# Editing an antibody Fv against uracil phosphoribosyltransferase

The target is a bacterial uracil phosphoribosyltransferase.

Target sequence: MKKLIVTRHPALVEYLRQLDLVDSSAEVVTHATPDKVAGRHVYGVLPHHLSCLCTAYTEVPLLLPVELRGHELTLAQVEQYAQPVQTYTVQIII

Starting Fv, numbered sequentially along each chain: VH: QVQLQQSGAEVMKPGASVKISCKGTGYTNTDEESEWVKQRPGHGLERIGEILINFGIANYNEKFRGKATFTADKSSKTAYMQLSSLTSEDSAVYYCARYVNGYGYETYWGQGTSVTVSS VL: DVLMTQTPLSLPVSLGDQASISCRSSQSLNPWFLSIWLEWYLQKPGQSPKLLIYKASERASGVPDRFSGSGSGTDFTLKISRVEAEDLGVYYCFQDLHSNLTFGGGTKLEIK

A model of the two together, with the target as the first chain:
Amino acid sequence: MKKLIVTRHPALVEYLRQLDLVDSSAEVVTHATPDKVAGRHVYGVLPHHLSCLCTAYTEVPLLLPVELRGHELTLAQVEQYAQPVQTYTVQIII
Amino acid sequence: QVQLQQSGAEVMKPGASVKISCKGTGYTNTDEESEWVKQRPGHGLERIGEILINFGIANYNEKFRGKATFTADKSSKTAYMQLSSLTSEDSAVYYCARYVNGYGYETYWGQGTSVTVSS
Amino acid sequence: DVLMTQTPLSLPVSLGDQASISCRSSQSLNPWFLSIWLEWYLQKPGQSPKLLIYKASERASGVPDRFSGSGSGTDFTLKISRVEAEDLGVYYCFQDLHSNLTFGGGTKLEIK
């Protein structure tokens, strides 16, 4: 299955490529749905009811200052505010 | 030059288990996925599932859940598929296919492994 | 499961002919995605499958420009503008959107 990047930030896609975590075969969507994420290796930030459907979930947190929220980010801003990337399996326990 | 080498042909009895290997050579990236595909005579290609070798995490097409089990050895770039409780319907050629991060949409296929289940 | 129906099952041609192979999915491969997750593979006699087309219309590396893919929704087409001997074999479509992931039944391209 193709890797899937869930983001509204084109600069985040370029950041993930610079880290060698994805290549040109990764698909990018701005809205996650169960059908898109199920059984995939997904990169981004997902709520638990979606991340639990992934084969693997690589969280890419951005701790943005208030003035940058809702704005298009540059690659430099993504590099500055991105937090450590971690990969999870997420499971429902009841 | 990416190459995939699969283990040799197997002749098995009903009820047994078999383990097929697929070793990758000619590349260094460890972020790789191994797909598994079944081909019975007259039935075309059937996707079984995949393993994310870097993480040892698998997903399966539902038909093969409980039939196939994937494992991997990351250091040797080798993926394994075990088929359990063999029946004549498991007689097929089994292919591995590999996606390697940094190689785009390129897919690399092993030569196939024939499994024959005979009574 | 999404059923992928290919037509024709067998396509006899003369070398140099155009060839056209159809693939129809039982569910939409959803045009609201940025890309259509539909692929074409060729399996030559005695060989493993090889990727020809990805994203419904993009040629894989090293694939000649006489191969072209098109389509959206449920209807997809692979065309070969001038068939060569190396193009003979079985063509499969594959959908990578709906679990469980599925191949078409195959179309055999063969000499008349």

All structures and binding changes here are computational predictions, unconfirmed by measurement.

## 1. Heavy N101->P, light W37->N

Heavy N101, in CDR-H3, hydrogen-bonds to target D20 and the D20 and D23 backbone, and rests against V22. Light W37, in CDR-L1, lies against target K2, E27 and R40.

With these edits, predicted affinity falls sharply, and no reliable complex emerges. Proline cannot donate hydrogen bonds and asparagine lacks tryptophan's broad face, so either edit could be responsible.

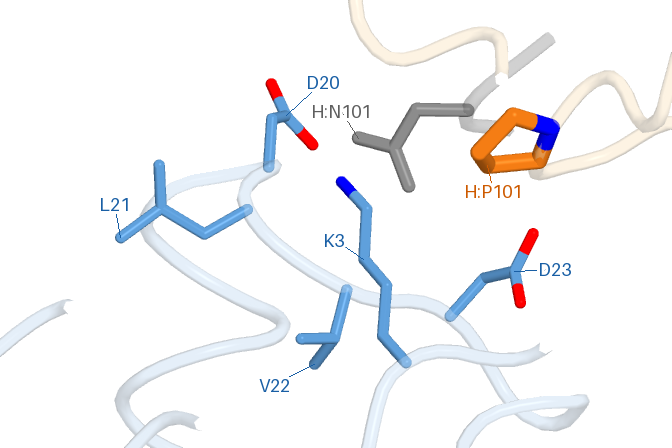
Heavy N101->P near target D20, V22 and D23, with the old side chain gray, the new one orange and target residues blue. Throughout, dashed lines are the polar contacts of just the one model drawn; only those that persist from model to model count as bonds in the text.

## 2. Light W32->D

Light W32, in CDR-L1, leans on target K36.

Relative to the template, the edit seems to favor complex formation. Light D32 forms a salt bridge with K36, suggesting that this lysine is better served by an opposite charge than by a ring. This variant becomes the template.

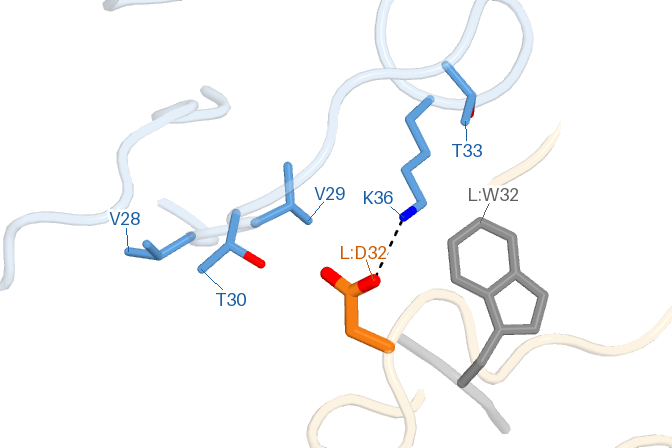
Light W32->D near target V29, T33 and K36.

## 3. Heavy N101->R, light L97->Q

Heavy N101 bonds to the target's D20 and D23 backbone. Light L97, in CDR-L3, hydrogen-bonds through its own backbone to target R40.

The pair weakens predicted binding and is dropped. Light Q97 keeps its bond. Heavy R101 gains a salt bridge to target D20 but approaches the positive K3, and both heavy 101 and Y103 lose their bonds to D23. These costs may outweigh the bridge.

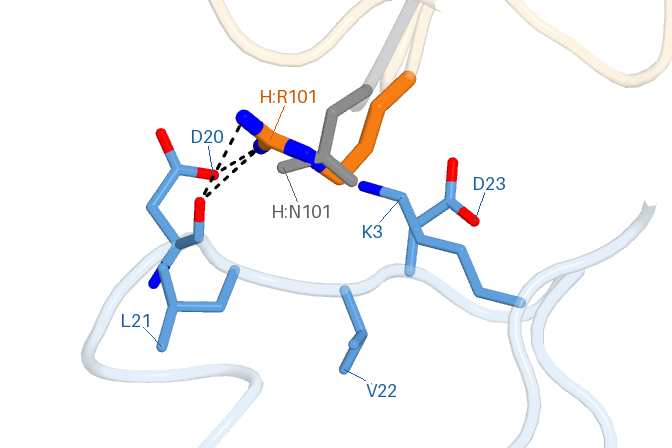
Heavy N101->R near target K3, D20 and D23.

## 4. Heavy E50->P, L52->T and A58->G

In CDR-H2, heavy E50 touches target M1 and bonds to its backbone, heavy L52 rests on target H41 and T55, and heavy A58 grazes T55.

Predicted affinity is flagged as far down, with no dependable placement on the target, so the template stays. Lost packing or a disturbed backbone could explain this, but the edits cannot be separated.

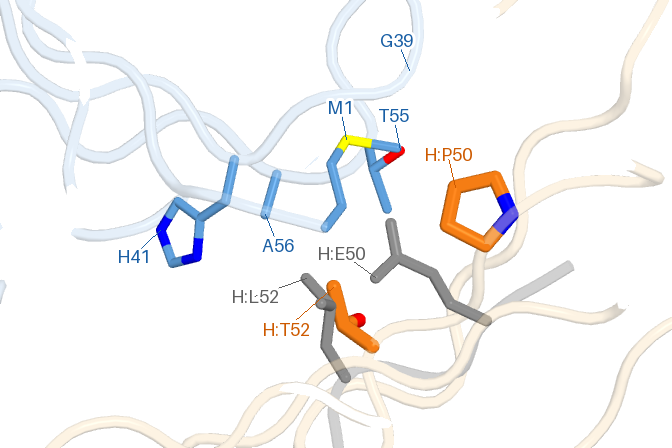
Heavy E50->P and L52->T near target M1, H41 and T55.

## 5. Heavy E33->D, light F33->T

Heavy E33, in CDR-H1, only brushes target M1 and K3. Light F33, in CDR-L1, has no lasting target contact in this template.

Modelled binding strength seems higher than for the template, and both edits carry forward. Heavy D33 still brushes M1, light T33 remains free, and light H98 now packs against target D35. The edited residues' own contacts do not explain the gain.

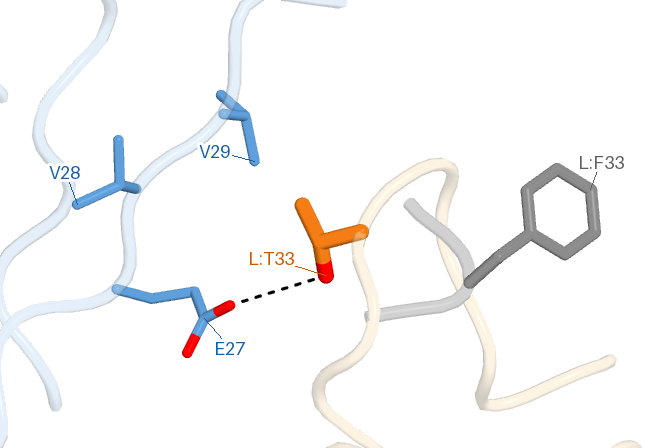
Light F33->T near target E27, V28 and V29, with the old binder overlaid on the new pose.

## 6. Heavy N101->R and G104->E

Heavy N101 bonds to the target's D20 and D23 backbone, while heavy G104 uses its own backbone to bond to target D23 and S25.

Against the template, this variant likely loses on binding by a wide margin and is set aside. Heavy R101 bridges to target D20 and heavy E104 bonds to S24, but E104 sits beside the negative D23. Heavy 101, 103 and 104 all lose their bonds to D23, a plausible cause.

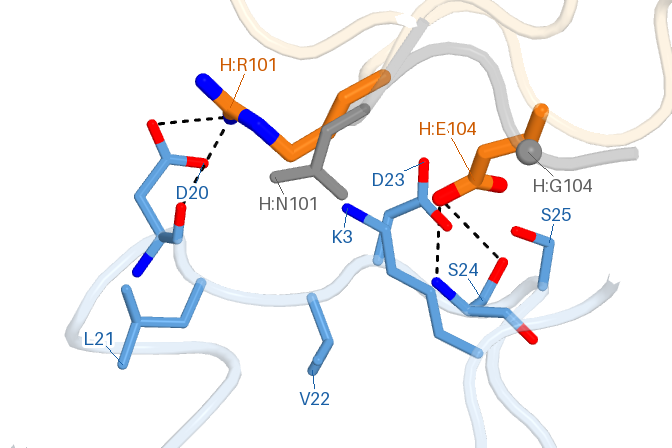
Heavy N101->R and G104->E near target D20, D23 and S24.

## 7. Light D32->Q, W37->D and H98->Y

Light D32 pairs with target K36, light W37 covers target L4, E27 and R40, and light H98 hydrogen-bonds to target D35.

These edits lower predicted affinity and are not kept. Light Q32 gives up the salt bridge, light D37 trades packing for a like charge near E27, and light Y98 touches D35 without bonding. Light D96 also releases target R40. Any of these could contribute.

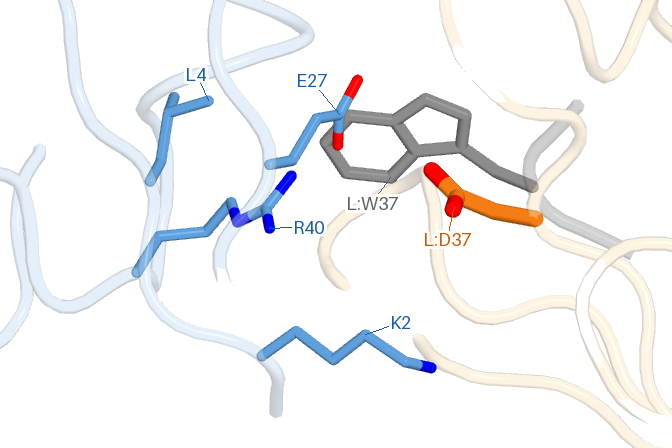
Light W37->D near target K2, L4, E27 and R40.

## 8. Heavy D31->Y

Heavy D31, in CDR-H1, forms a salt bridge with target K3.

Relative to the template, the edit seems to strongly disfavor complex formation and is discarded. No trustworthy bound structure is found. A bulky, neutral tyrosine cannot supply the charge pairing, which probably helps anchor this loop.

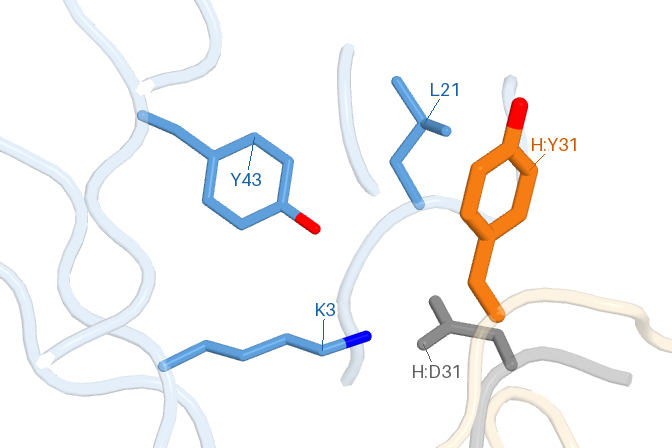
Heavy D31->Y near target K3, L21 and Y43.

## 9. Heavy G104->E

Heavy G104 makes backbone hydrogen bonds to target D23 and S25.

The edit greatly weakens predicted binding, so the template stands. Heavy E104 bonds to target S24 but brings its negative charge beside D23, and the backbone bonds from heavy 103 and 104 to D23 disappear. Glycine probably lets the loop approach closely without repulsion. This edit alone could account for the loss in variant 6.

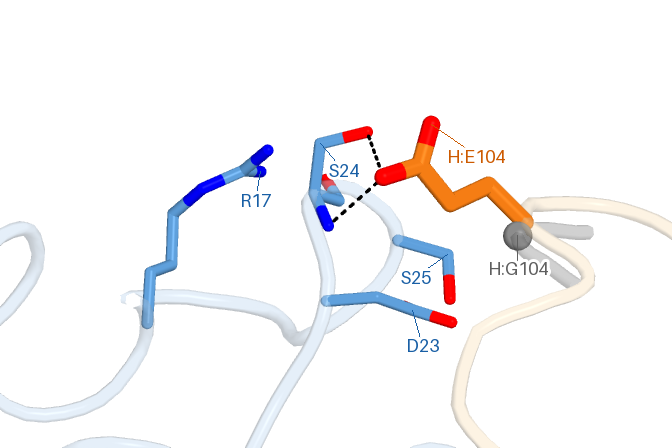
Heavy G104->E near target D23, S24 and S25.

## 10. Light S35->N

Light S35, in CDR-L1, hydrogen-bonds to target E27.

The predicted affinity flag is about flat, and the template is unchanged. Light N35 makes the same bond, so one small polar donor appears to serve as well as the other.

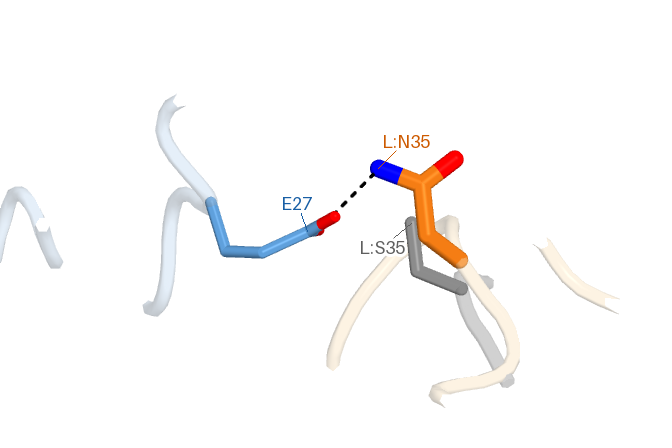
Light S35->N beside target E27.

## 11. Heavy Y105->R, light I36->Q

Heavy Y105, in CDR-H3, lies against target K2 and S25. Light I36 has no persistent target contact.

Modelled binding strength seems lower than for the template, and neither edit is retained. Heavy R105 keeps the packing but puts a positive charge near K2, and light L97 and S99 lose bonds to target R40 and A38. Repulsion is a plausible cause, though light Q36, still out of contact, could act indirectly.

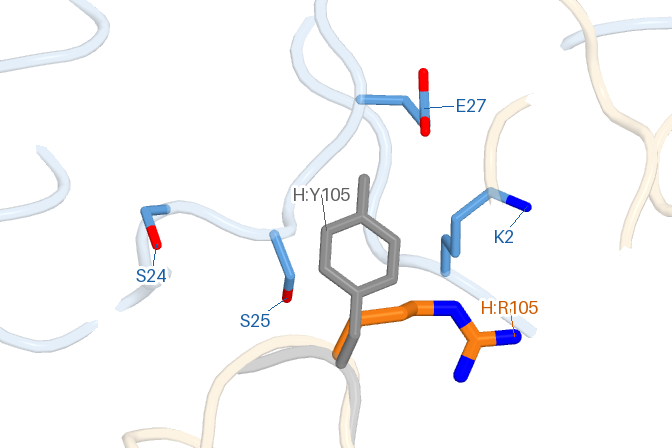
Heavy Y105->R near target K2, S25 and E27.

## 12. Heavy Y105->L, light T33->S and D96->E

Heavy Y105 rests on target K2 and S25, and light T33 makes no stable contact. Light D96, in CDR-L3, touches K2 and holds target R40 through a salt bridge and a backbone bond.

Against the template, this variant likely loses heavily on binding and is dropped. Its position on the target is unresolved. Removing the ring or lengthening the acid may spoil the fit around K2, but no edit is isolated.

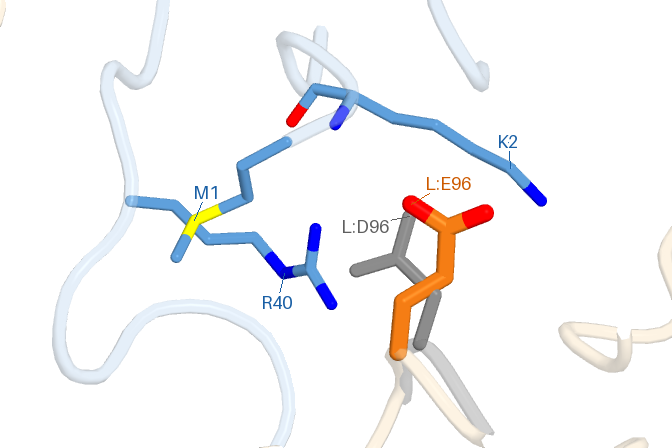
Light D96->E near target M1, K2 and R40, with the variant overlaid on the earlier design's pose.

## 13. Heavy I57->A, light S35->N and L97->Y

Heavy I57, in CDR-H2, contacts target T55 and T89. Light S35 bonds to target E27, and the light L97 backbone bonds to target R40.

Through these edits predicted affinity rises, and all enter the template. Heavy A57 touches only T55, light N35 packs against E27, and light Y97 exchanges the R40 bond for packing on target K36. Light S35->N was neutral alone, so the ring against the lysine or the smaller heavy 57 may help, though neither is tested separately.

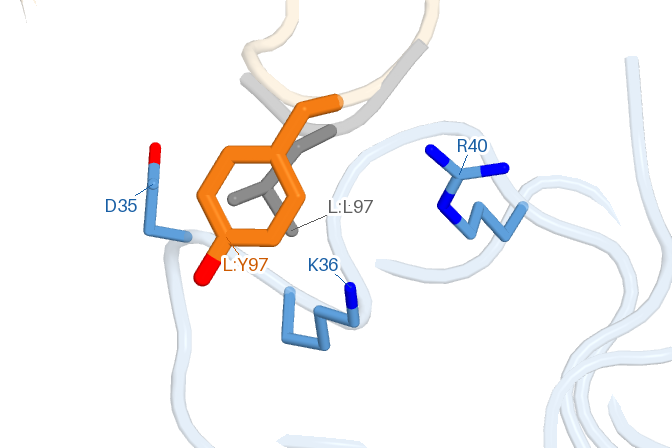
Light L97->Y near target D35, K36 and R40.

## 14. Heavy N101->R and Y103->H, light D96->A

Heavy N101 bonds to the target's D20 and D23 backbone, and the heavy Y103 backbone bonds to D23. Light D96 forms salt bridges with target K2 and R40.

Relative to the template, these edits seem to strongly disfavor complex formation and are left behind. Heavy R101 again bridges to D20 while nearing K3, heavy H103 loses contact, and heavy G102 and G104 release D23. Light A96 merely grazes K2. New packing by heavy Y99 apparently cannot offset the damage at both sites.

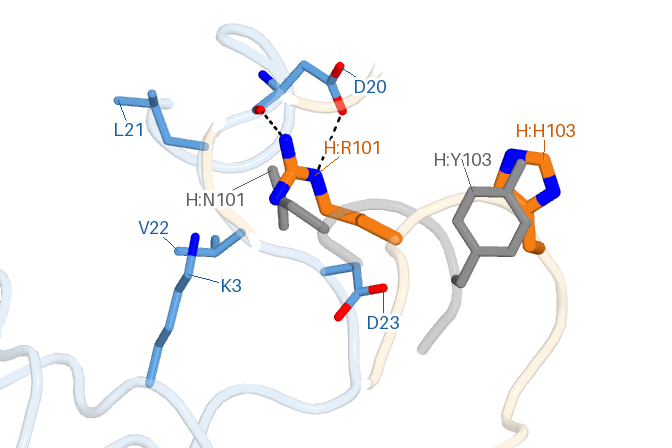
Heavy N101->R and Y103->H near target K3, D20 and D23.

## 15. Heavy D31->Y and G104->E, light P31->D

Heavy D31 pairs with target K3, the heavy G104 backbone bonds to target D23, and light P31 has no consistent contact.

The combination greatly weakens predicted binding and is not adopted. Heavy Y31 trades the salt bridge for packing on target L21, heavy E104 again crowds D23, and light D31 nears the like-charged target E27. Each heavy edit was very costly alone, so the light edit's share is unknown.

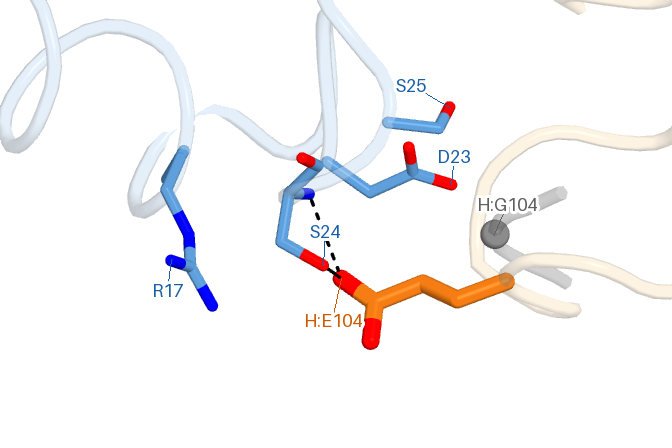
Heavy G104->E near target D23, S24 and S25.

## 16. Light N35->L and D96->S

Light N35 rests against target E27. Light D96 touches target M1 and bridges to K2 and R40.

Predicted affinity is flagged as far down, and the template stays. Light L35 still touches E27, but light S96 has no lasting contact. The binder shifts, and heavy N59 and light H98 lose bonds to target G39 and D35. The missing acid is the likelier cause, though it is not isolated.

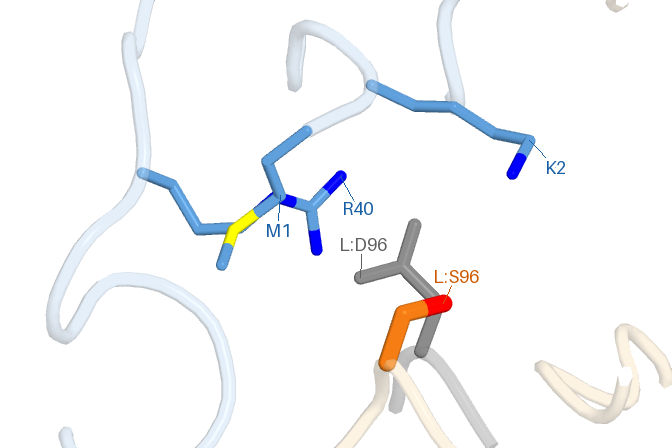
Light D96->S near target M1, K2 and R40.

## The final design and what the target wants

Variant 13 is the overall best, with a confidently modelled interface and much stronger predicted binding than the start. It carries heavy E33->D and I57->A, and light W32->D, F33->T, S35->N and L97->Y.

Final sequence: VH: QVQLQQSGAEVMKPGASVKISCKGTGYTNTDEDSEWVKQRPGHGLERIGEILINFGAANYNEKFRGKATFTADKSSKTAYMQLSSLTSEDSAVYYCARYVNGYGYETYWGQGTSVTVSS VL: DVLMTQTPLSLPVSLGDQASISCRSSQSLNPDTLNIWLEWYLQKPGQSPKLLIYKASERASGVPDRFSGSGSGTDFTLKISRVEAEDLGVYYCFQDYHSNLTFGGGTKLEIK

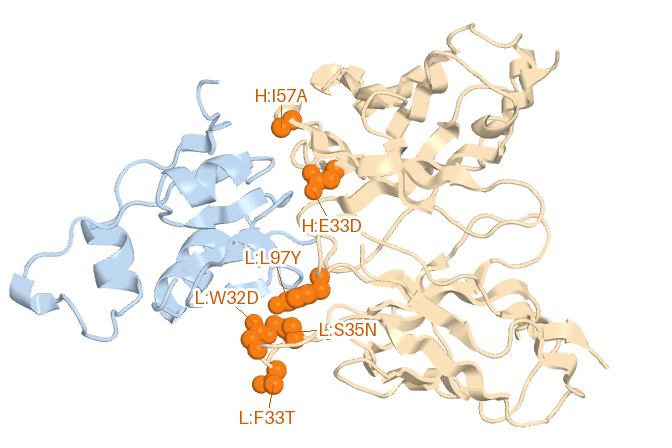
The final complex, with the target pale blue, the binder pale orange and side chains that differ from the start as orange spheres.

The predictions favor acids facing the target's positive residues: heavy D31 at K3, light E39 at K2, and light D96 at K2 and R40. Aspartate is also favored at light 32, although its bridge to target K36 is not evident in the final model, where light Y97 packs against that lysine.

Around target D23, they favor a close CDR-H3 fit, with the neutral amide of heavy N101 and backbone bonds from heavy G102, Y103 and G104. The rings of heavy Y105 and light W37 cover target K2, while heavy L52 and F55 supply nonpolar packing around target H41. Light 35 accepts serine or asparagine beside target E27.

The clearest edits to avoid are tyrosine at heavy 31 and glutamate at heavy 104. Evidence from combined edits also argues against proline or arginine at heavy 101, replacing light D96, acids near target E27 and a positive charge near target K2. A new salt bridge appears to be a poor trade when it costs the hydrogen bonds to target D23.